# Nanobody edits against 60S ribosomal protein L37

The target is 60S ribosomal protein L37, from a viral metagenome.

Target sequence: MATHTKRRKSVTRGWRKQAPGKHQRTTMRKRCGKKCFLGAKGRFPICKKQTCKVDKRGVYAAFIRARQWGHSAIAKKAKKTLRKIRSMTQKRQ

Starting nanobody, numbered sequentially along the chain: QLQLVESGGGLVQAGGSMRLSCAASRNVINYVMGWHRQAPGKQRELVAKIHGTETTYADSVKGRFTISRDNTKNTVYLQMNSLKVEDTAVYYCAALNLDTMRQYWGQGTQVTVSS

In silico complex, binder last:
Amino acid sequence: MATHTKRRKSVTRGWRKQAPGKHQRTTMRKRCGKKCFLGAKGRFPICKKQTCKVDKRGVYAAFIRARQWGHSAIAKKAKKTLRKIRSMTQKRQ
Amino acid sequence: QLQLVESGGGLVQAGGSMRLSCAASRNVINYVMGWHRQAPGKQRELVAKIHGTETTYADSVKGRFTISRDNTKNTVYLQMNSLKVEDTAVYYCAALNLDTMRQYWGQGTQVTVSS
């Protein structure tokens, strides 16, 4: 597994602008539920702000941060989510 | 913008102790604060983190290292006891904002443990 964050950053390009802020997370927790957050209390968001749509850049960002900071359960959830997204993309081709 | 500045590194004999400090440019009470280290030729690894009152340590440092914080000084500490040669590394202070998932890094401080 690569240890440099630059490779993870390129797969997350643009996510910082699309990630929900604190107020948006509160609204999204109520509207979208747990599907948009890999952690408790609106942490590790994976949906584009103001939507309930999972964004793979957000899932990659969550995976990178979870691994860096020792959140192994969240990293595992992120990996599962990435596998699911990849499988759906391959079926549509 | 959050700036982090480490201090307290240097040369220490095996079995000795050292305390690292990390001064933050603003209040960090709502951040996960942590210390990571990178030895030559190795991957950067989490050493210790603190969020609120919860602390977590890498297995290799449990019982020897203690992370703490003084929120009135916006400062995080790493007390390193019973140091071993394998603790030799550049130690980086880091902060993680759980609202944005953005992280911030200090420039690092060298710790060298001689036998």

All structures and binding effects here are computed rather than measured, so read each as a prediction.

## CDR3 and the residues around target Trp69

What happens when the binder takes Val32 to Glu, Gly34 to Pro and Asp99 to Glu? Computed binding drops sharply. In the parent, Val32 rests against target Trp69, Gly34 grazes it, and Asp99 meets target Lys22 and Arg25. The candidate cannot be placed reliably, so contacts cannot identify the cause.

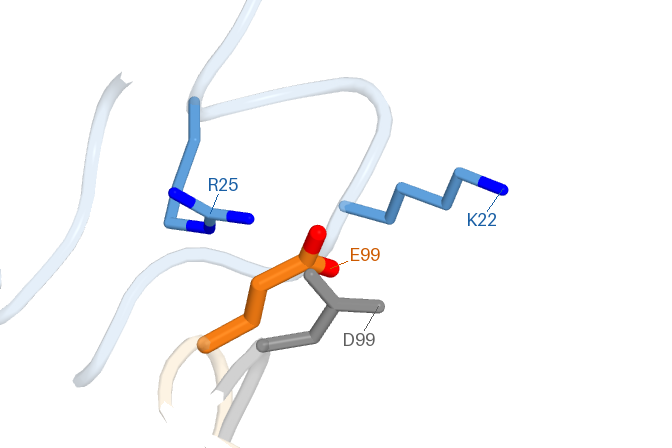
Asp99 to Glu near target Lys22 and Arg25, with the old side chain gray, the new one orange and target residues blue. Only one of the repeated predictions is pictured each time, with dashes for its possible hydrogen bonds; the text counts only contacts that most of the models share.

How do Leu96 to Arg, Asp99 to Asn and Gln103 to Thr fare? The calculation strongly disfavors them and finds no dependable pose. The parent's Leu96 lies against target Trp69, and its Gln103 hydrogen-bonds to target Gln68 and Trp69. Adding charge and shortening a side chain here may disrupt that fit.

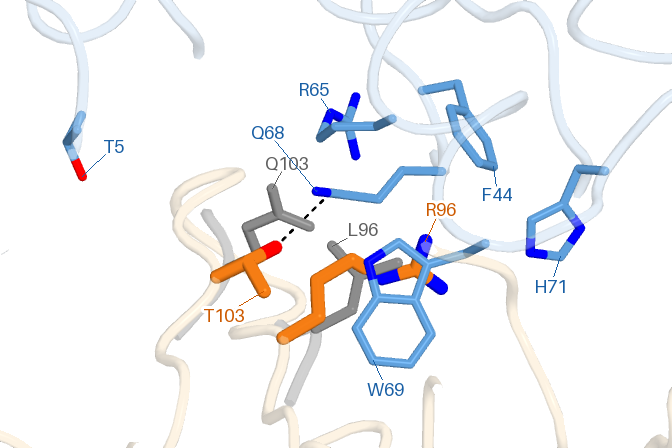
Gln103 to Thr and Leu96 to Arg, with target Phe44, Arg65, Gln68 and Trp69.

What does Gln103 to Glu do alone? Computed binding is about unchanged, and the parent stays. Glu103 forms a salt bridge with target Arg65 and keeps the hydrogen bond to Trp69. The bond to target Gln68 goes, as does binder Lys49's packing against Trp69, so the changes may cancel.

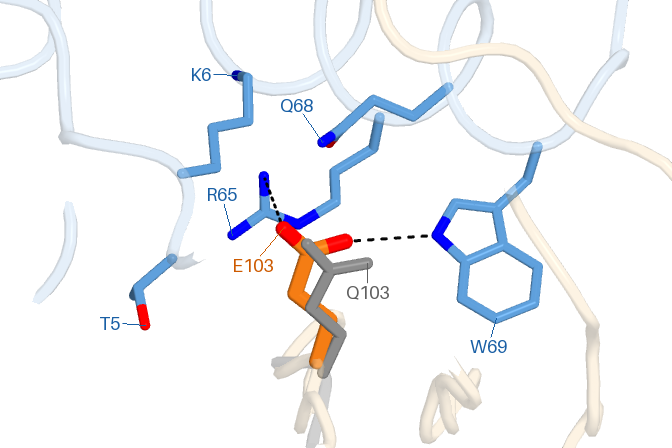
Gln103 to Glu beside target Arg65, Gln68 and Trp69.

What follows from Lys49 to Arg, Leu96 to Val and Thr100 to Leu? The model sees little difference, and the edits are not kept. In a shifted pose, Arg49 trades a hydrogen bond to target His71 for one to the Gly70 backbone, while Val96 still meets target Trp69. Leu100 reaches target Phe44, Arg65, Trp69 and His71, showing that new contacts need not bring a predicted gain.

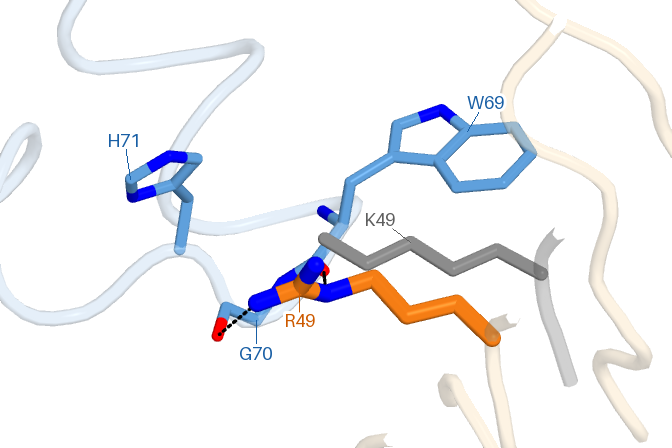
Lys49 to Arg beside target Trp69, Gly70 and His71.

How does the model judge Ala94 to Thr, Asp99 to Trp and Gln103 to Phe? They bring a large predicted loss. All enlarge side chains at the interface, and the parent's Ala94 and Gln103 both touch target Trp69. Crowding is plausible, but there is no trustworthy pose to confirm it.

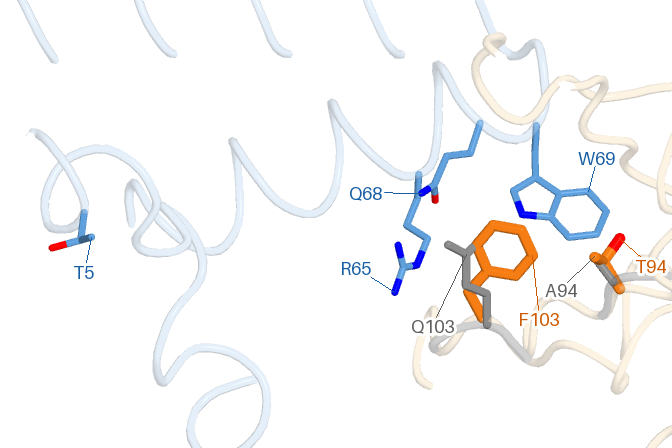
Gln103 to Phe and Ala94 to Thr near target Arg65, Gln68 and Trp69.

## The target's Arg43 loop and the surrounding surface

What is the effect of Asp99 to Gly? Computed binding rises greatly, and this candidate becomes the parent. Asp99 touched target Lys22 and made a backbone hydrogen bond to Arg25, whereas glycine only skims the surface. Binder Leu98, however, now packs against target Phe44 and hydrogen-bonds with it backbone to backbone, and binder Leu96 reaches target Arg65. Removing the aspartate probably lets CDR3 settle into a closer fit.

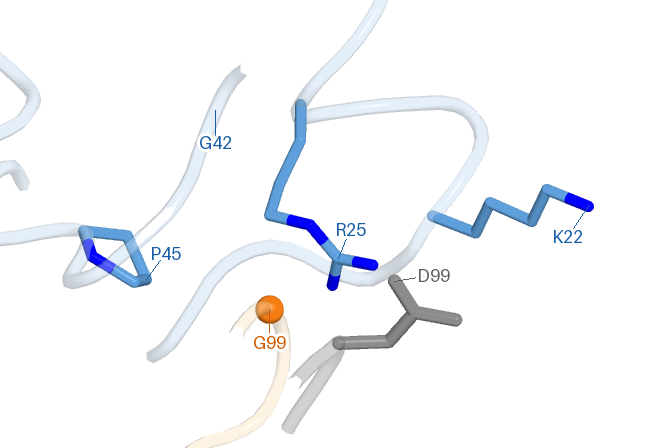
Asp99 to Gly with target Lys22, Arg25, Gly42 and Pro45.

Next door, what does Leu98 to Phe do? By the model, this candidate is much less likely to bind. The ring still touches target Arg43 and Phe44 and adds His71, but the backbone hydrogen bond with Phe44 disappears. That bond may matter more than the extra packing.

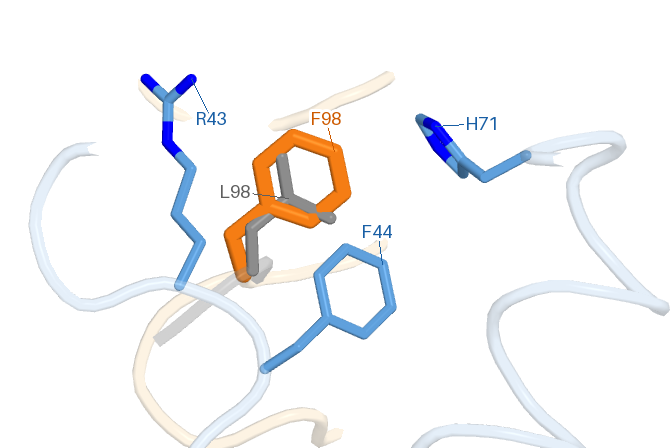
Leu98 to Phe among target Arg43, Phe44 and His71.

Where do Val32 to Leu, His51 to Arg and Arg102 to Asp lead? They give a predicted gain and are carried forward. Binder Arg102 sat beside the like charge of target Arg16, where Asp102 now makes a salt bridge. Leu32 keeps the contact with target Trp69, while Arg51 brings a positive charge near target Arg43. The charge reversal at 102 is a likely contributor, though no candidate isolates it.

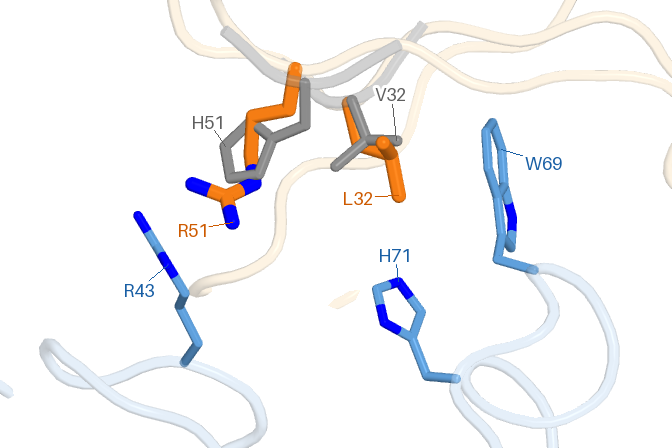
Val32 to Leu and His51 to Arg with target Arg43, Trp69 and His71.

What comes of Leu32 to Val, Gly34 to Asp and Thr100 to Asn? Computed binding holds roughly level, so the parent remains. The binder adopts a different pose: Val32 has no stable contact, Asp34 pairs with target Arg67, and Asn100 brushes target Lys79, Leu82 and Arg86. Similar outcomes can therefore hide different interfaces.

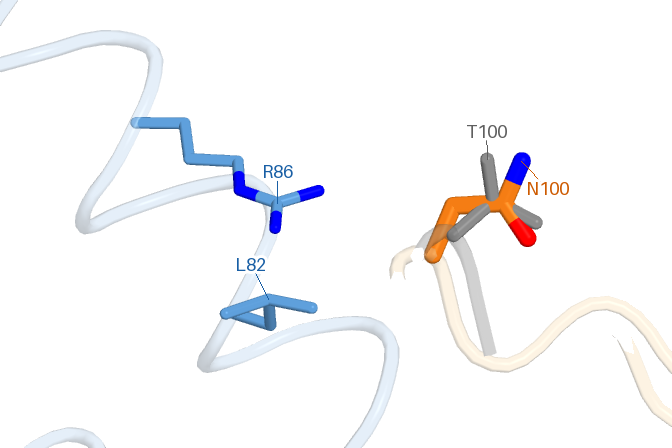
Thr100 to Asn near target Leu82 and Arg86, with the old binder laid onto the new pose.

How do Leu98 to Met, Gly99 to Tyr and Gln103 to Val compare with the parent? The calculation favors them, making this the new parent. Flexible Met98 preserves the backbone bond with target Phe44, and Tyr99 lies across target Arg25, Gly42 and Arg43. Val103 gives up hydrogen bonds but packs against target Arg65 and Trp69. Elsewhere, binder His36 gains target Gln68, and binder Met101 gains target Ala61. Broader packing may explain the result, but the credit belongs to the set.

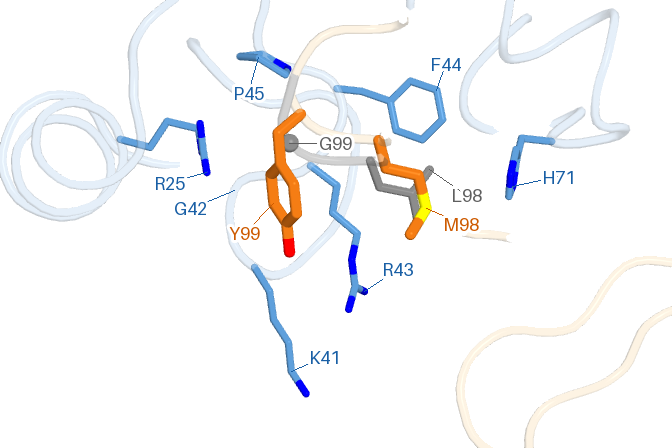
Leu98 to Met and Gly99 to Tyr with target Arg25, Gly42, Arg43 and Phe44.

## CDR1, CDR2 and the target's Arg43 and His71

What happens with Arg51 to Tyr? There is no clear predicted gain or loss, and Arg51 stays. Tyrosine replaces the like-charge pairing with a hydrogen bond to target Arg43. Binder Lys49 loses its bond to target His71, which may offset any benefit.

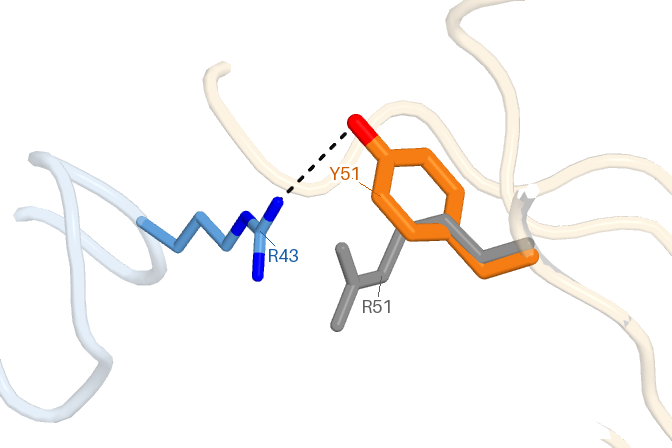
Arg51 to Tyr beside target Arg43.

How does a candidate with Gly34 to Tyr, Ala95 to Tyr and Tyr99 to Phe fare? Computed binding goes down. Phe99 keeps the same partners, and Tyr95 hardly meets the target. Tyr34 presses on target Trp69 and hydrogen-bonds to His71, but binder Leu32 and Leu46 lose Trp69, and binder His36 loses target Gln68. The added bulk may displace useful packing.

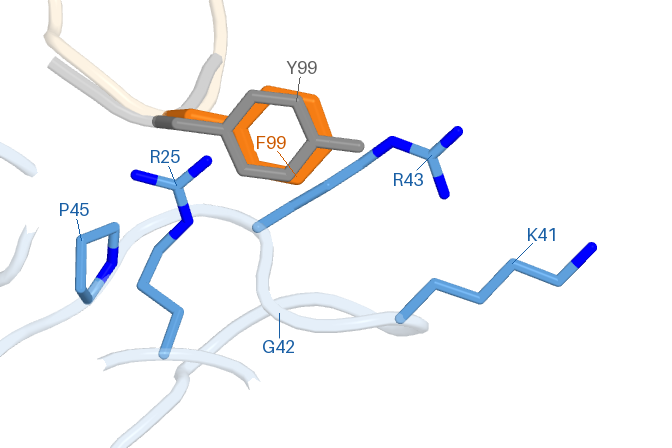
Tyr99 to Phe with target Arg25, Gly42 and Arg43.

What about Lys49 to Tyr, Leu96 to Tyr and Val103 to Pro? The predicted loss is large, and no reliable pose emerges. All three parent residues touch target Trp69, and Lys49 also hydrogen-bonds to its backbone and to target His71. Two bulky rings and a backbone-restricting proline may not fit this arrangement.

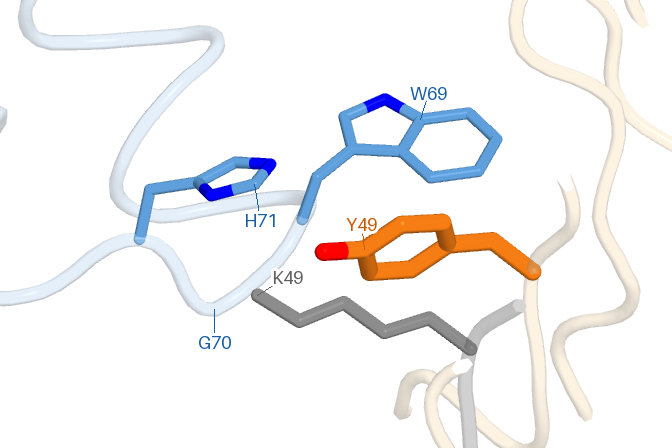
Lys49 to Tyr near target Trp69, Gly70 and His71.

## CDR3 against the target's helices

What results from Arg51 to Leu, Asp102 to Pro and Val103 to Tyr? The set is heavily disfavored by the calculation. Pro102 cannot keep the salt bridge to target Arg16, Tyr103 retains target Arg65 but loses Trp69, and Leu51 scarcely reaches target Arg43. Any of these losses could contribute.

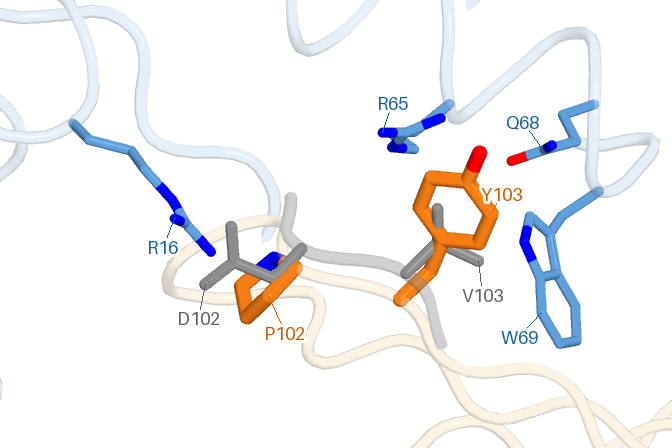
Val103 to Tyr and Asp102 to Pro with target Arg16, Arg65, Gln68 and Trp69.

What do Met98 to Lys, Tyr99 to Asp and Met101 to Leu do together? Computed binding falls steeply. Leu101 keeps methionine's contacts, but Lys98 puts a positive charge beside target Arg43. Asp99 gains a salt bridge with target Arg25 while giving up Gly42 and Arg43. Repulsion and lost packing may outweigh that bridge, consistent with the earlier predicted gain on removing Asp99.

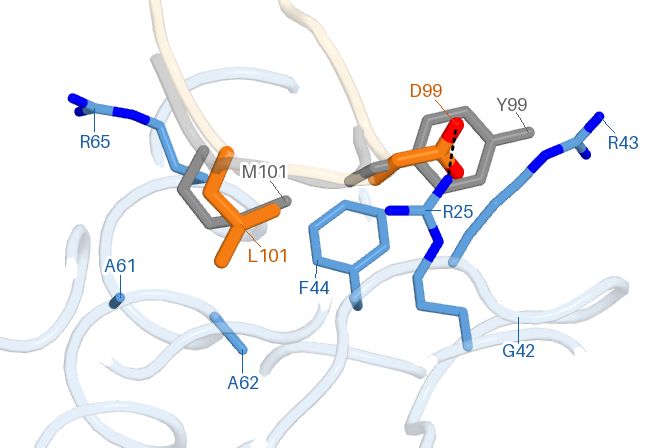
Met101 to Leu and Tyr99 to Asp with target Arg25, Arg43, Phe44 and Arg65.

How does the model treat Leu32 to Arg, Met101 to Val and Asp102 to Tyr? It rates the candidate less likely to bind. Arg32 still contacts target Trp69, but the shorter Val101 misses target Ala62, and Tyr102 loses the salt bridge to target Arg16. Binder Lys49 also loses its bond to target His71, so several causes are possible.

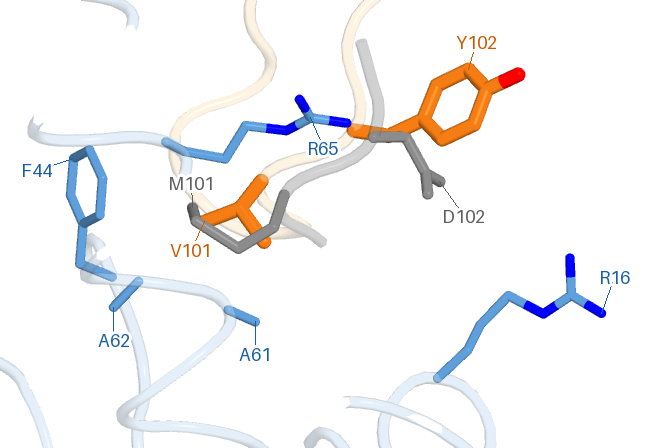
Met101 to Val and Asp102 to Tyr with target Arg16, Phe44, Ala62 and Arg65.

## The whole interface

The best design carries Val32 to Leu, His51 to Arg, Leu98 to Met, Asp99 to Tyr (by way of Gly), Arg102 to Asp and Gln103 to Val. Its computed binding is far above that of the start, and its interface is modeled with confidence.

Final sequence: QLQLVESGGGLVQAGGSMRLSCAASRNVINYLMGWHRQAPGKQRELVAKIRGTETTYADSVKGRFTISRDNTKNTVYLQMNSLKVEDTAVYYCAALNMYTMDVYWGQGTQVTVSS

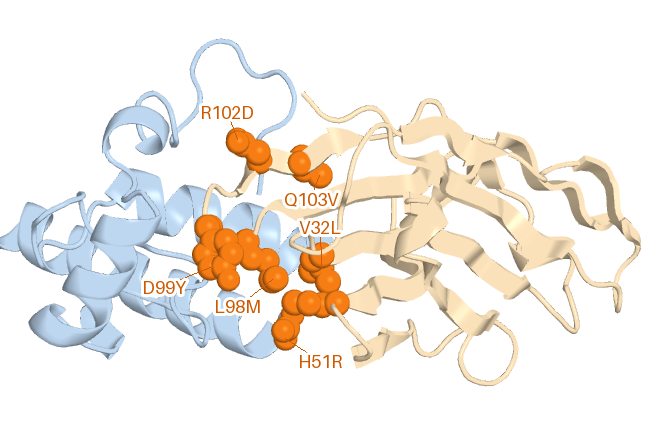
The final complex, with the target pale blue, the binder pale orange and side chains that differ from the start as orange spheres.

The predictions favor surrounding target Trp69 with small to medium nonpolar side chains at binder positions 32, 46, 94, 96 and 103, while binder Lys49 supplies hydrogen bonds. At the target's Arg43 loop, they favor Leu or Met at 98, with its backbone bonded to target Phe44, and Gly or Tyr over Asp at 99. Along the helices, the favored design fits Met101 against target Ala61, Ala62 and Arg65 and pairs Asp102 with target Arg16.

The calculation disfavors Phe at 98. From combined edits only, it also argues against aromatic bulk around target Trp69, Lys at 98, interface prolines and giving up the acid at 102. Although the target is rich in arginine, an added salt bridge does not by itself ensure a predicted gain, particularly when it costs packing or hydrogen bonds.